The target was the putative HTH-type transcriptional regulator YybR, from Pseudomonadota.

Target sequence: MTKPTQKRGTGCPVTFALDSFGDRWSLIIIRDIMVHGKKTYTAFLESDESIATNILINRLKQLETDGIVKKTRDPENRRSYTYTLTSKGRDLAPVLMEMIRWSGKYDTRPEAMKDAANAITQDPEDFERRLRETAP

Starting minibinder sequence: QSLAGMSDEERFSRLFSALIERLAEFGFTKDEVGNWIAENADGDLASLAAAIKAEREDEDSEFFDALFMLLGDMDDLDDPDEIIEALEQ

Co-folded model of the target and the binder:
Amino acid sequence: MTKPTQKRGTGCPVTFALDSFGDRWSLIIIRDIMVHGKKTYTAFLESDESIATNILINRLKQLETDGIVKKTRDPENRRSYTYTLTSKGRDLAPVLMEMIRWSGKYDTRPEAMKDAANAITQDPEDFERRLRETAP
Amino acid sequence: QSLAGMSDEERFSRLFSALIERLAEFGFTKDEVGNWIAENADGDLASLAAAIKAEREDEDSEFFDALFMLLGDMDDLDDPDEIIEALEQ
Repeated sequence: MTKPTQKRGTGCPVTFALDSFGDRWSLIIIRDIMVHGKKTYTAFLESDESIATNILINRLKQLETDGIVKKTRDPENRRSYTYTLTSKGRDLAPVLMEMIRWSGKYDTRPEAMKDAANAITQDPEDFERRLRETAP
Repeated sequence: QSLAGMSDEERFSRLFSALIERLAEFGFTKDEVGNWIAENADGDLASLAAAIKAEREDEDSEFFDALFMLLGDMDDLDDPDEIIEALEQ
């Protein structure tokens, strides 16, 4: 008999969000789609955060099961798949933007990247539109 | 290097890398192999080994000819460590 999994879902909207993307990797994958235009398993594997090969497989499957990403086979190359965001997934653009703004306010390290937070401050509607358009 | 003492995550990574490298010798791109692994295996080492076994045993599968040449008449395709050692030759 395996141990029960950790209890999920209390009706709290914060815990619903954490169940959906509260792990280390889900928002990194979403960022890679929205900011870097990545679409394939091997492109995601090349992230600077160095996600392990087996973990990435499981996270992509979970994001698909949760309706955040959709996997599409190239009709002209049956070995080729791309991952795109669903409407539910694209609605995470404001969430990513607020994480960027919060990090821009508090990260004081010399290597901290501030350009995205500054761009959001100058024109948040344009920034969101670009995220949503990069993630078709 | 010896597989003894490696975690399953490390073994998965080695098997993944070996597949990419050896199937490239047959003209398959990194994306084609990576997509196949992601579609046909869970992030579990045994599931990847099972997917390789199934592909080598199915004459109509995408990688049959390559895996047959790489793994040949290998008797124990249920053991991921044996597959890793064969592909890293």

Every structure here was computed, and every binding outcome was inferred from those models rather than measured.

The first candidate put leucine in place of the binder's Glu9, asparagine in place of Phe16 and tyrosine in place of Glu39. It was predicted to bind far less avidly than the baseline, our starting design. Phe16, on helix 1, had rested against the target's Tyr41, Leu45 and Thr53, while Glu39 had formed a salt bridge with target Lys71. The candidate could not be placed reliably, and losing either interaction might explain why.

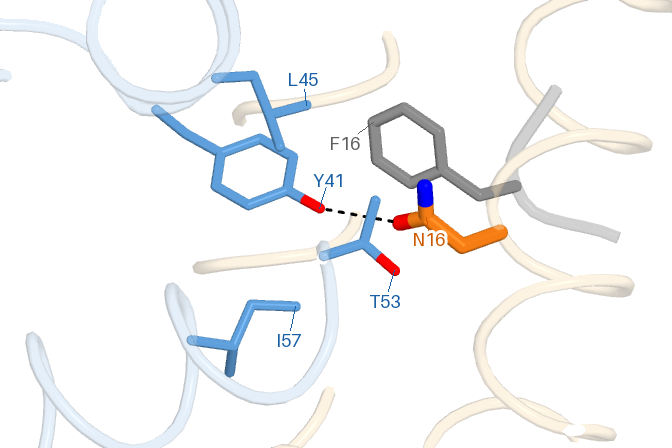
Asparagine in place of Phe16 near Tyr41, Leu45 and Thr53, with the old side chain gray, the new one orange and target residues blue. The close-ups each come from a single predicted structure, whose polar contacts are dashed; a bond that most other predictions lack is treated as absent in the text.

Next came methionine in place of Ala38, aspartate in place of Glu39 and arginine in place of Glu62. Together, these edits disfavored binding in the prediction. No dependable complex emerged, but Glu62 had lain against the target's Arg79, so an arginine there may have brought like charges together.

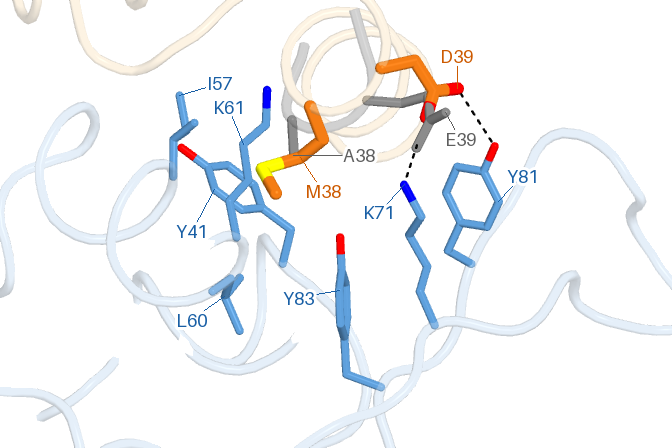
Methionine in place of Ala38 and aspartate in place of Glu39, near target Tyr41, Lys71 and Tyr81.

With lysine in place of Asn35 and aspartate in place of Glu39, predicted affinity stood far below the baseline's. Both original residues, on helix 2, had touched the target's Tyr81. The new arrangement was uncertain, although lysine plausibly suited the neighborhood of target Arg73 and Arg79 poorly.

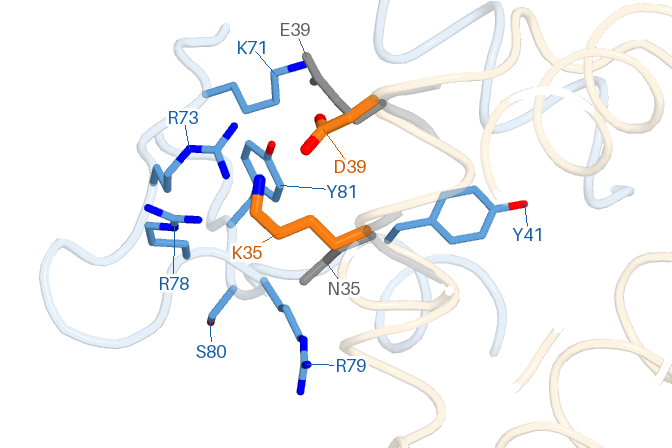
Lysine in place of Asn35 and aspartate in place of Glu39, overlaid on the baseline's pose near target Lys71, Arg79 and Tyr81.

Then came histidine in place of Phe12, arginine in place of Glu32 and alanine in place of Ile37. What these did, basically, was sharply reduce predicted binding. Phe12 had covered the target's Thr53, Asn54 and Ile57, and Glu32 had paired with target Arg79. A more polar ring and a reversed charge were both suspects, but there was no trustworthy structure to consult.

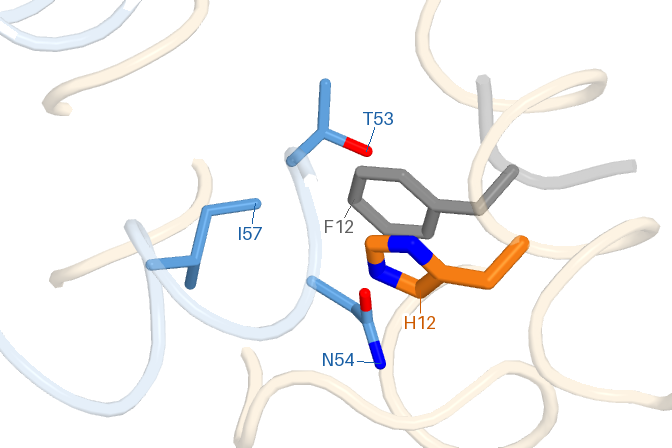
Histidine in place of Phe12, beside target Thr53, Asn54 and Ile57.

For aspartate in place of Ser13 and aspartate in place of Asn35, the computed guess was stronger binding. Asp35 kept the contact with the target's Tyr81 and added hydrogen bonds to that residue's backbone and to target Ser80. Asp13, like the serine, only grazed target Thr53. Elsewhere, the binder's Glu62 gained a salt bridge to target Arg79. An acid at 35 probably suited this basic surface, though the edits were not tested separately. Both entered the baseline.

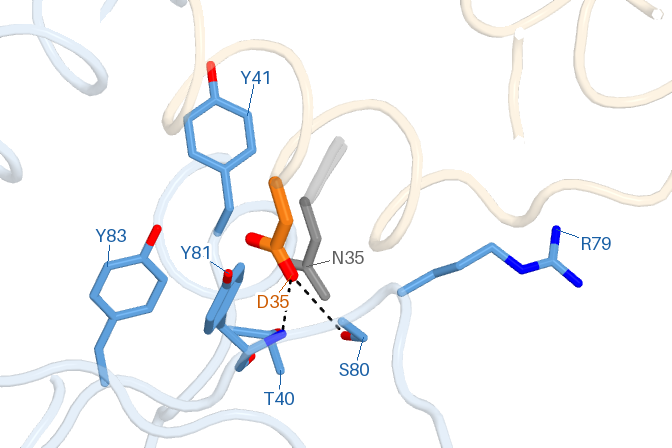
Aspartate in place of Asn35, near target Arg79, Ser80 and Tyr81.

The binder with glutamine in place of Phe16 and serine in place of Gly43 was expected to bind far less avidly than this new baseline. Its position on the target was unresolved. Glutamine removed the ring that had met target Tyr41 and Leu45. Serine may also have strained the loop where glycine's backbone had hydrogen-bonded to target Asn54 and Asn58.

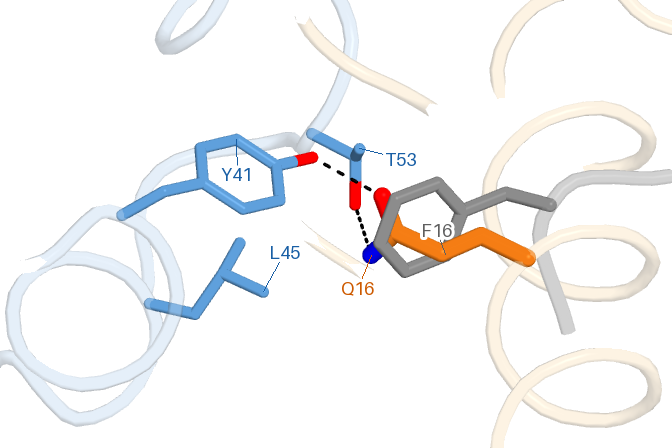
Glutamine in place of Phe16, facing target Tyr41, Leu45 and Thr53.

Proline in place of Asp31 and histidine in place of Glu32, both on helix 2, disfavored modelled binding. Proline lost aspartate's hydrogen bonds to the target's Thr42. Histidine still leaned on target Arg79, but gave up the salt bridge and a hydrogen bond to target Asn77. Mere contact apparently could not replace those polar interactions.

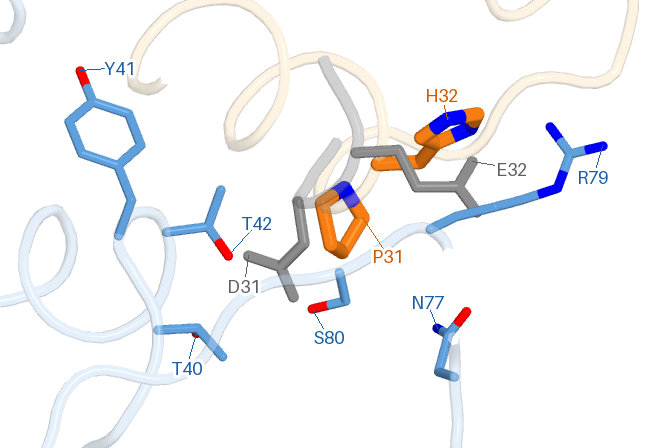
Proline in place of Asp31 and histidine in place of Glu32, near target Thr42, Asn77 and Arg79.

With aspartate in place of Glu9, alanine in place of Asp13 and arginine in place of Glu32, computed affinity stood below the baseline's. Asp9 found a hydrogen bond to the target's Asn54, and position 13 stayed marginal. Arg32, however, held no lasting contact where glutamate had engaged target Asn77 and Arg79. Charge repulsion seemed the likeliest cause.

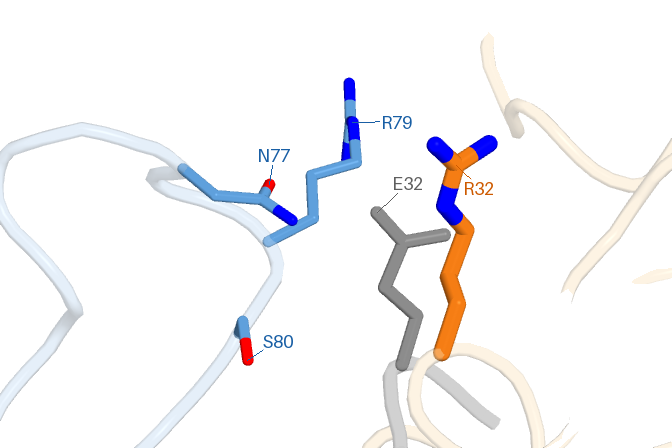
Arginine in place of Glu32, near target Asn77, Arg79 and Ser80.

The next candidate had glycine in place of Lys30, serine in place of Gly34, glutamate in place of Ala38 and tyrosine in place of Glu39. The net effect was to reduce predicted binding. Ser34 met the target's Tyr41, but Gly30 nearly lost touch with target Thr42. Glu38 took over the salt bridge to target Lys71 from position 39, yet also sat near target Glu64, whose negative charge may have offset the benefit.

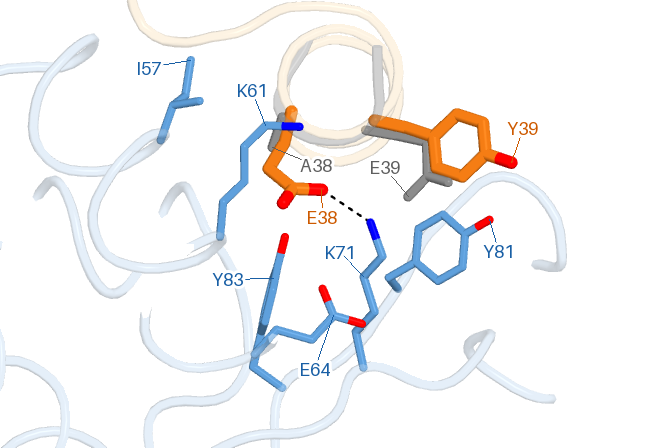
Glutamate in place of Ala38 and tyrosine in place of Glu39, near target Lys61, Glu64 and Lys71.

For leucine in place of Ala38, aspartate in place of Glu39 and methionine in place of Asp65, the expectation was stronger binding. Where alanine had scarcely reached the target, leucine nestled against its Tyr41, Ile57, Leu60 and Lys61, apparently filling a hydrophobic space. Asp39 formed salt bridges with target Lys71 and Arg73 and hydrogen-bonded to target Tyr81. Met65 stayed off the interface. All three were carried forward. Asp39 had also appeared in two losing candidates, a reminder that a group's outcome need not describe each member.

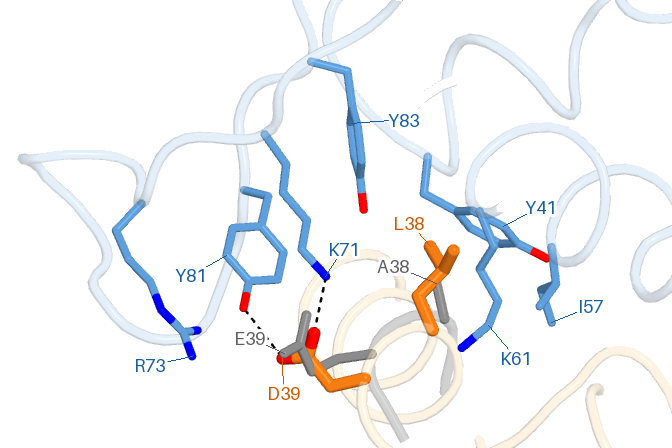
Leucine in place of Ala38 and aspartate in place of Glu39, near target Ile57, Lys61, Lys71 and Tyr81.

The binder with valine in place of Phe12, glutamate in place of Asp13 and glutamate in place of Asp31 was predicted to bind far less avidly than the updated baseline. It yielded no credible complex. Valine may have been too short to cover the target's Thr53 and Asn54, and Glu31 too long to preserve the hydrogen bonds to target Thr42.

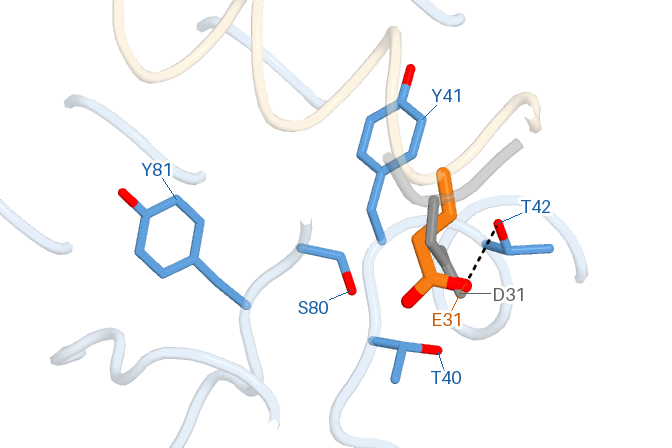
Glutamate in place of Asp31, near target Thr40, Tyr41 and Thr42.

Valine in place of Ile20, serine in place of Glu21, aspartate in place of Ala46 and isoleucine in place of Leu70 together favored binding in the prediction. None of these positions, on helices 1, 3 and 4, consistently touched the target before or after. The binder's Leu38 traded target Tyr41 for Lys71 and Tyr83, among other shifts, but the contacts did not explain the gain. All four edits joined the baseline.

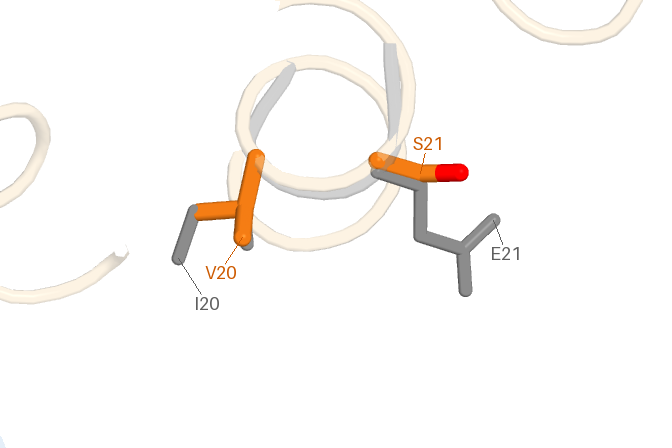
Valine in place of Ile20 and serine in place of Glu21, with no target residue near enough to show.

With tyrosine in place of Phe16, histidine in place of Phe28, serine in place of Lys30 and threonine in place of Asp35, predicted affinity stood far below that baseline's. Tyr16 kept phenylalanine's partners, but His28 and Ser30 only brushed the target's Arg79 and Thr42, respectively. Thr35 retained the hydrogen bond to target Tyr81's backbone while losing the charge and the bond to target Tyr83. These losses may have added up.

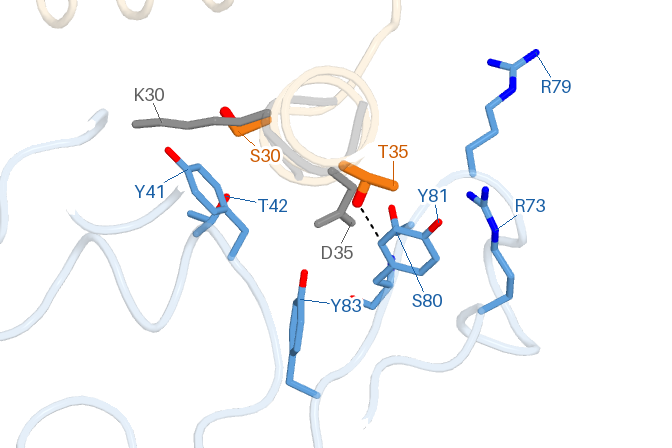
Threonine in place of Asp35 and serine in place of Lys30, near target Thr42, Tyr81 and Tyr83.

Next were serine in place of Glu9, proline in place of Lys30, methionine in place of Leu38 and tyrosine in place of Phe64. What they did, basically, was leave predicted binding about as it was. Methionine, like leucine, lay against the target's Leu60, Lys61 and Tyr83, suggesting that either could fill this space. Ser9 hydrogen-bonded to target Asn54, Pro30 hardly reached target Thr42, and Tyr64 remained outside the interface. The baseline was kept.

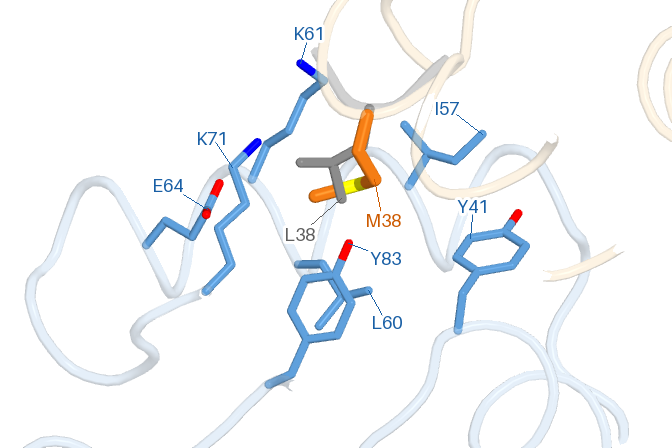
Methionine in place of Leu38, among target Ile57, Leu60, Lys61 and Tyr83.

For tyrosine in place of Glu9, glutamine in place of Phe12, glutamine in place of Gly34 and proline in place of Asp35, the computed guess was much weaker binding. No reliable binding geometry was found. Proline could have distorted helix 2 while removing the side chain that had engaged the target's Tyr81 and Tyr83. Crowding at 34 and the lost ring at 12 were also plausible causes.

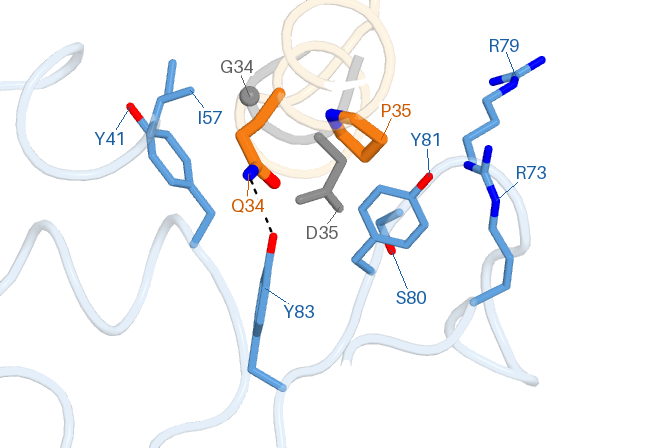
Proline in place of Asp35 and glutamine in place of Gly34, near target Tyr41, Tyr81 and Tyr83.

The binder with tyrosine in place of Phe28, glutamate in place of Asp35, alanine in place of Leu38 and proline in place of Asp39 was expected to bind far less avidly than the baseline. Its placement was also uncertain. It lengthened the acid beside the target's Tyr83, trimmed the side chain against target Leu60 and removed the charge paired with target Lys71, any of which could have mattered.

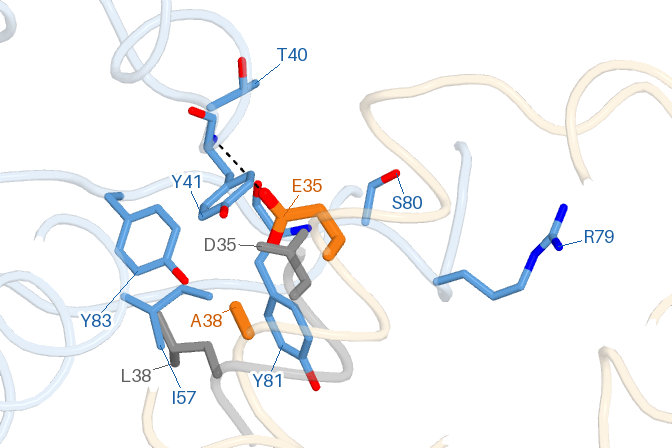
Glutamate in place of Asp35 and alanine in place of Leu38, near target Ile57, Tyr81 and Tyr83.

Leucine in place of Asp13, leucine in place of Phe28 and proline in place of Ala41 strongly disfavored predicted binding. Phe28 had rested on the target's Arg79, and Ala41's backbone had hydrogen-bonded to target Lys61. Proline might have reshaped the loop at 41, but the model was too uncertain to tell.

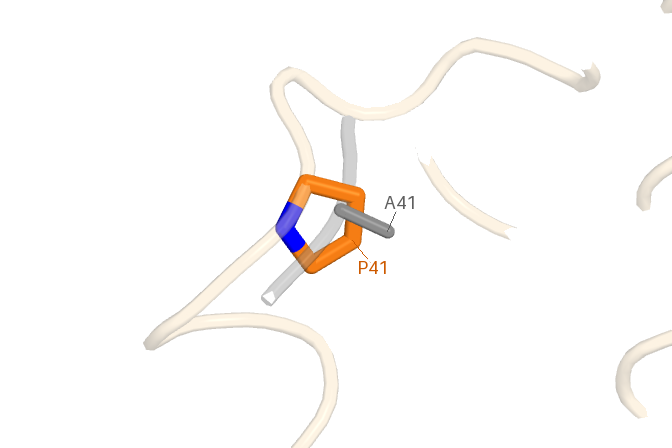
Proline in place of Ala41, with no target residue close enough to appear.

With histidine in place of Asp35 and valine in place of Ile37, computed affinity stood far below the baseline's. Valine still met the target's Ile57. Histidine stayed on target Tyr81 and reached Tyr41, but let go of target Ser80 and Tyr83, while the binder's Phe16 and Leu38 lost some of their packing partners. That pointed to position 35, without isolating it.

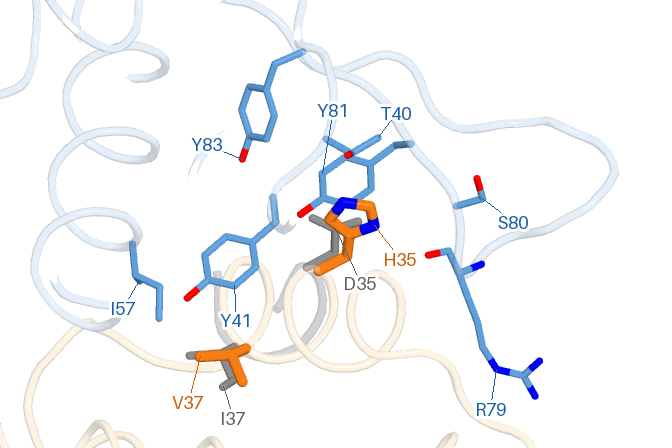
Histidine in place of Asp35 and valine in place of Ile37, near target Tyr41, Ile57 and Tyr81.

The best design overall was therefore the twelfth candidate, predicted to bind far better than the start. It had accumulated Asp13, Val20, Ser21, Asp35, Leu38, Asp39, Asp46, Met65 and Ile70.

Final sequence: QSLAGMSDEERFDRLFSALVSRLAEFGFTKDEVGDWILDNADGDLDSLAAAIKAEREDEDSEFFMALFMILGDMDDLDDPDEIIEALEQ

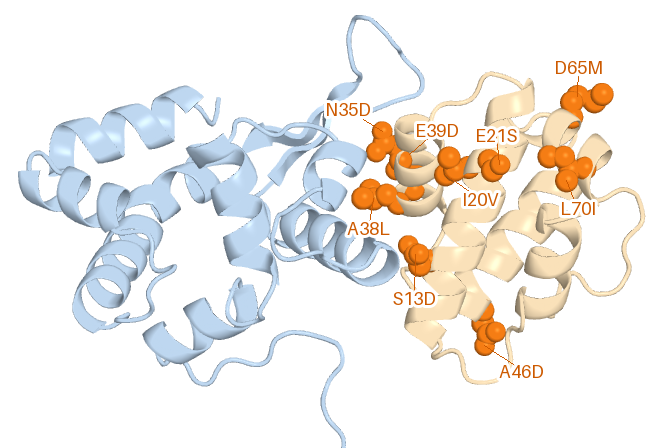
The final complex, with the target pale blue, the binder pale orange and side chains changed from the start as orange spheres.

So what did this target want? The predictions favored an acidic helix 2 on the binder, with Asp31 hydrogen-bonding to target Thr42, Glu32 pairing with target Arg79, Asp35 engaging target Tyr81 and Tyr83, and Asp39 pairing with target Lys71. They also favored a sizable hydrophobic side chain at binder position 38, leucine or perhaps methionine, and phenylalanines at 12, 16 and 28. The binder's loop from Ala41 to Gly43 completed the interface through polar contacts with target Lys61 and Asn58.

Because edits always came in groups, these preferences remained inferences. With that caution, the predictions argued against positive charge at binder positions 32 and 35, any replacement of Asp35, smaller or more polar substitutes for those phenylalanines, and proline at 31, 35, 39 or 41.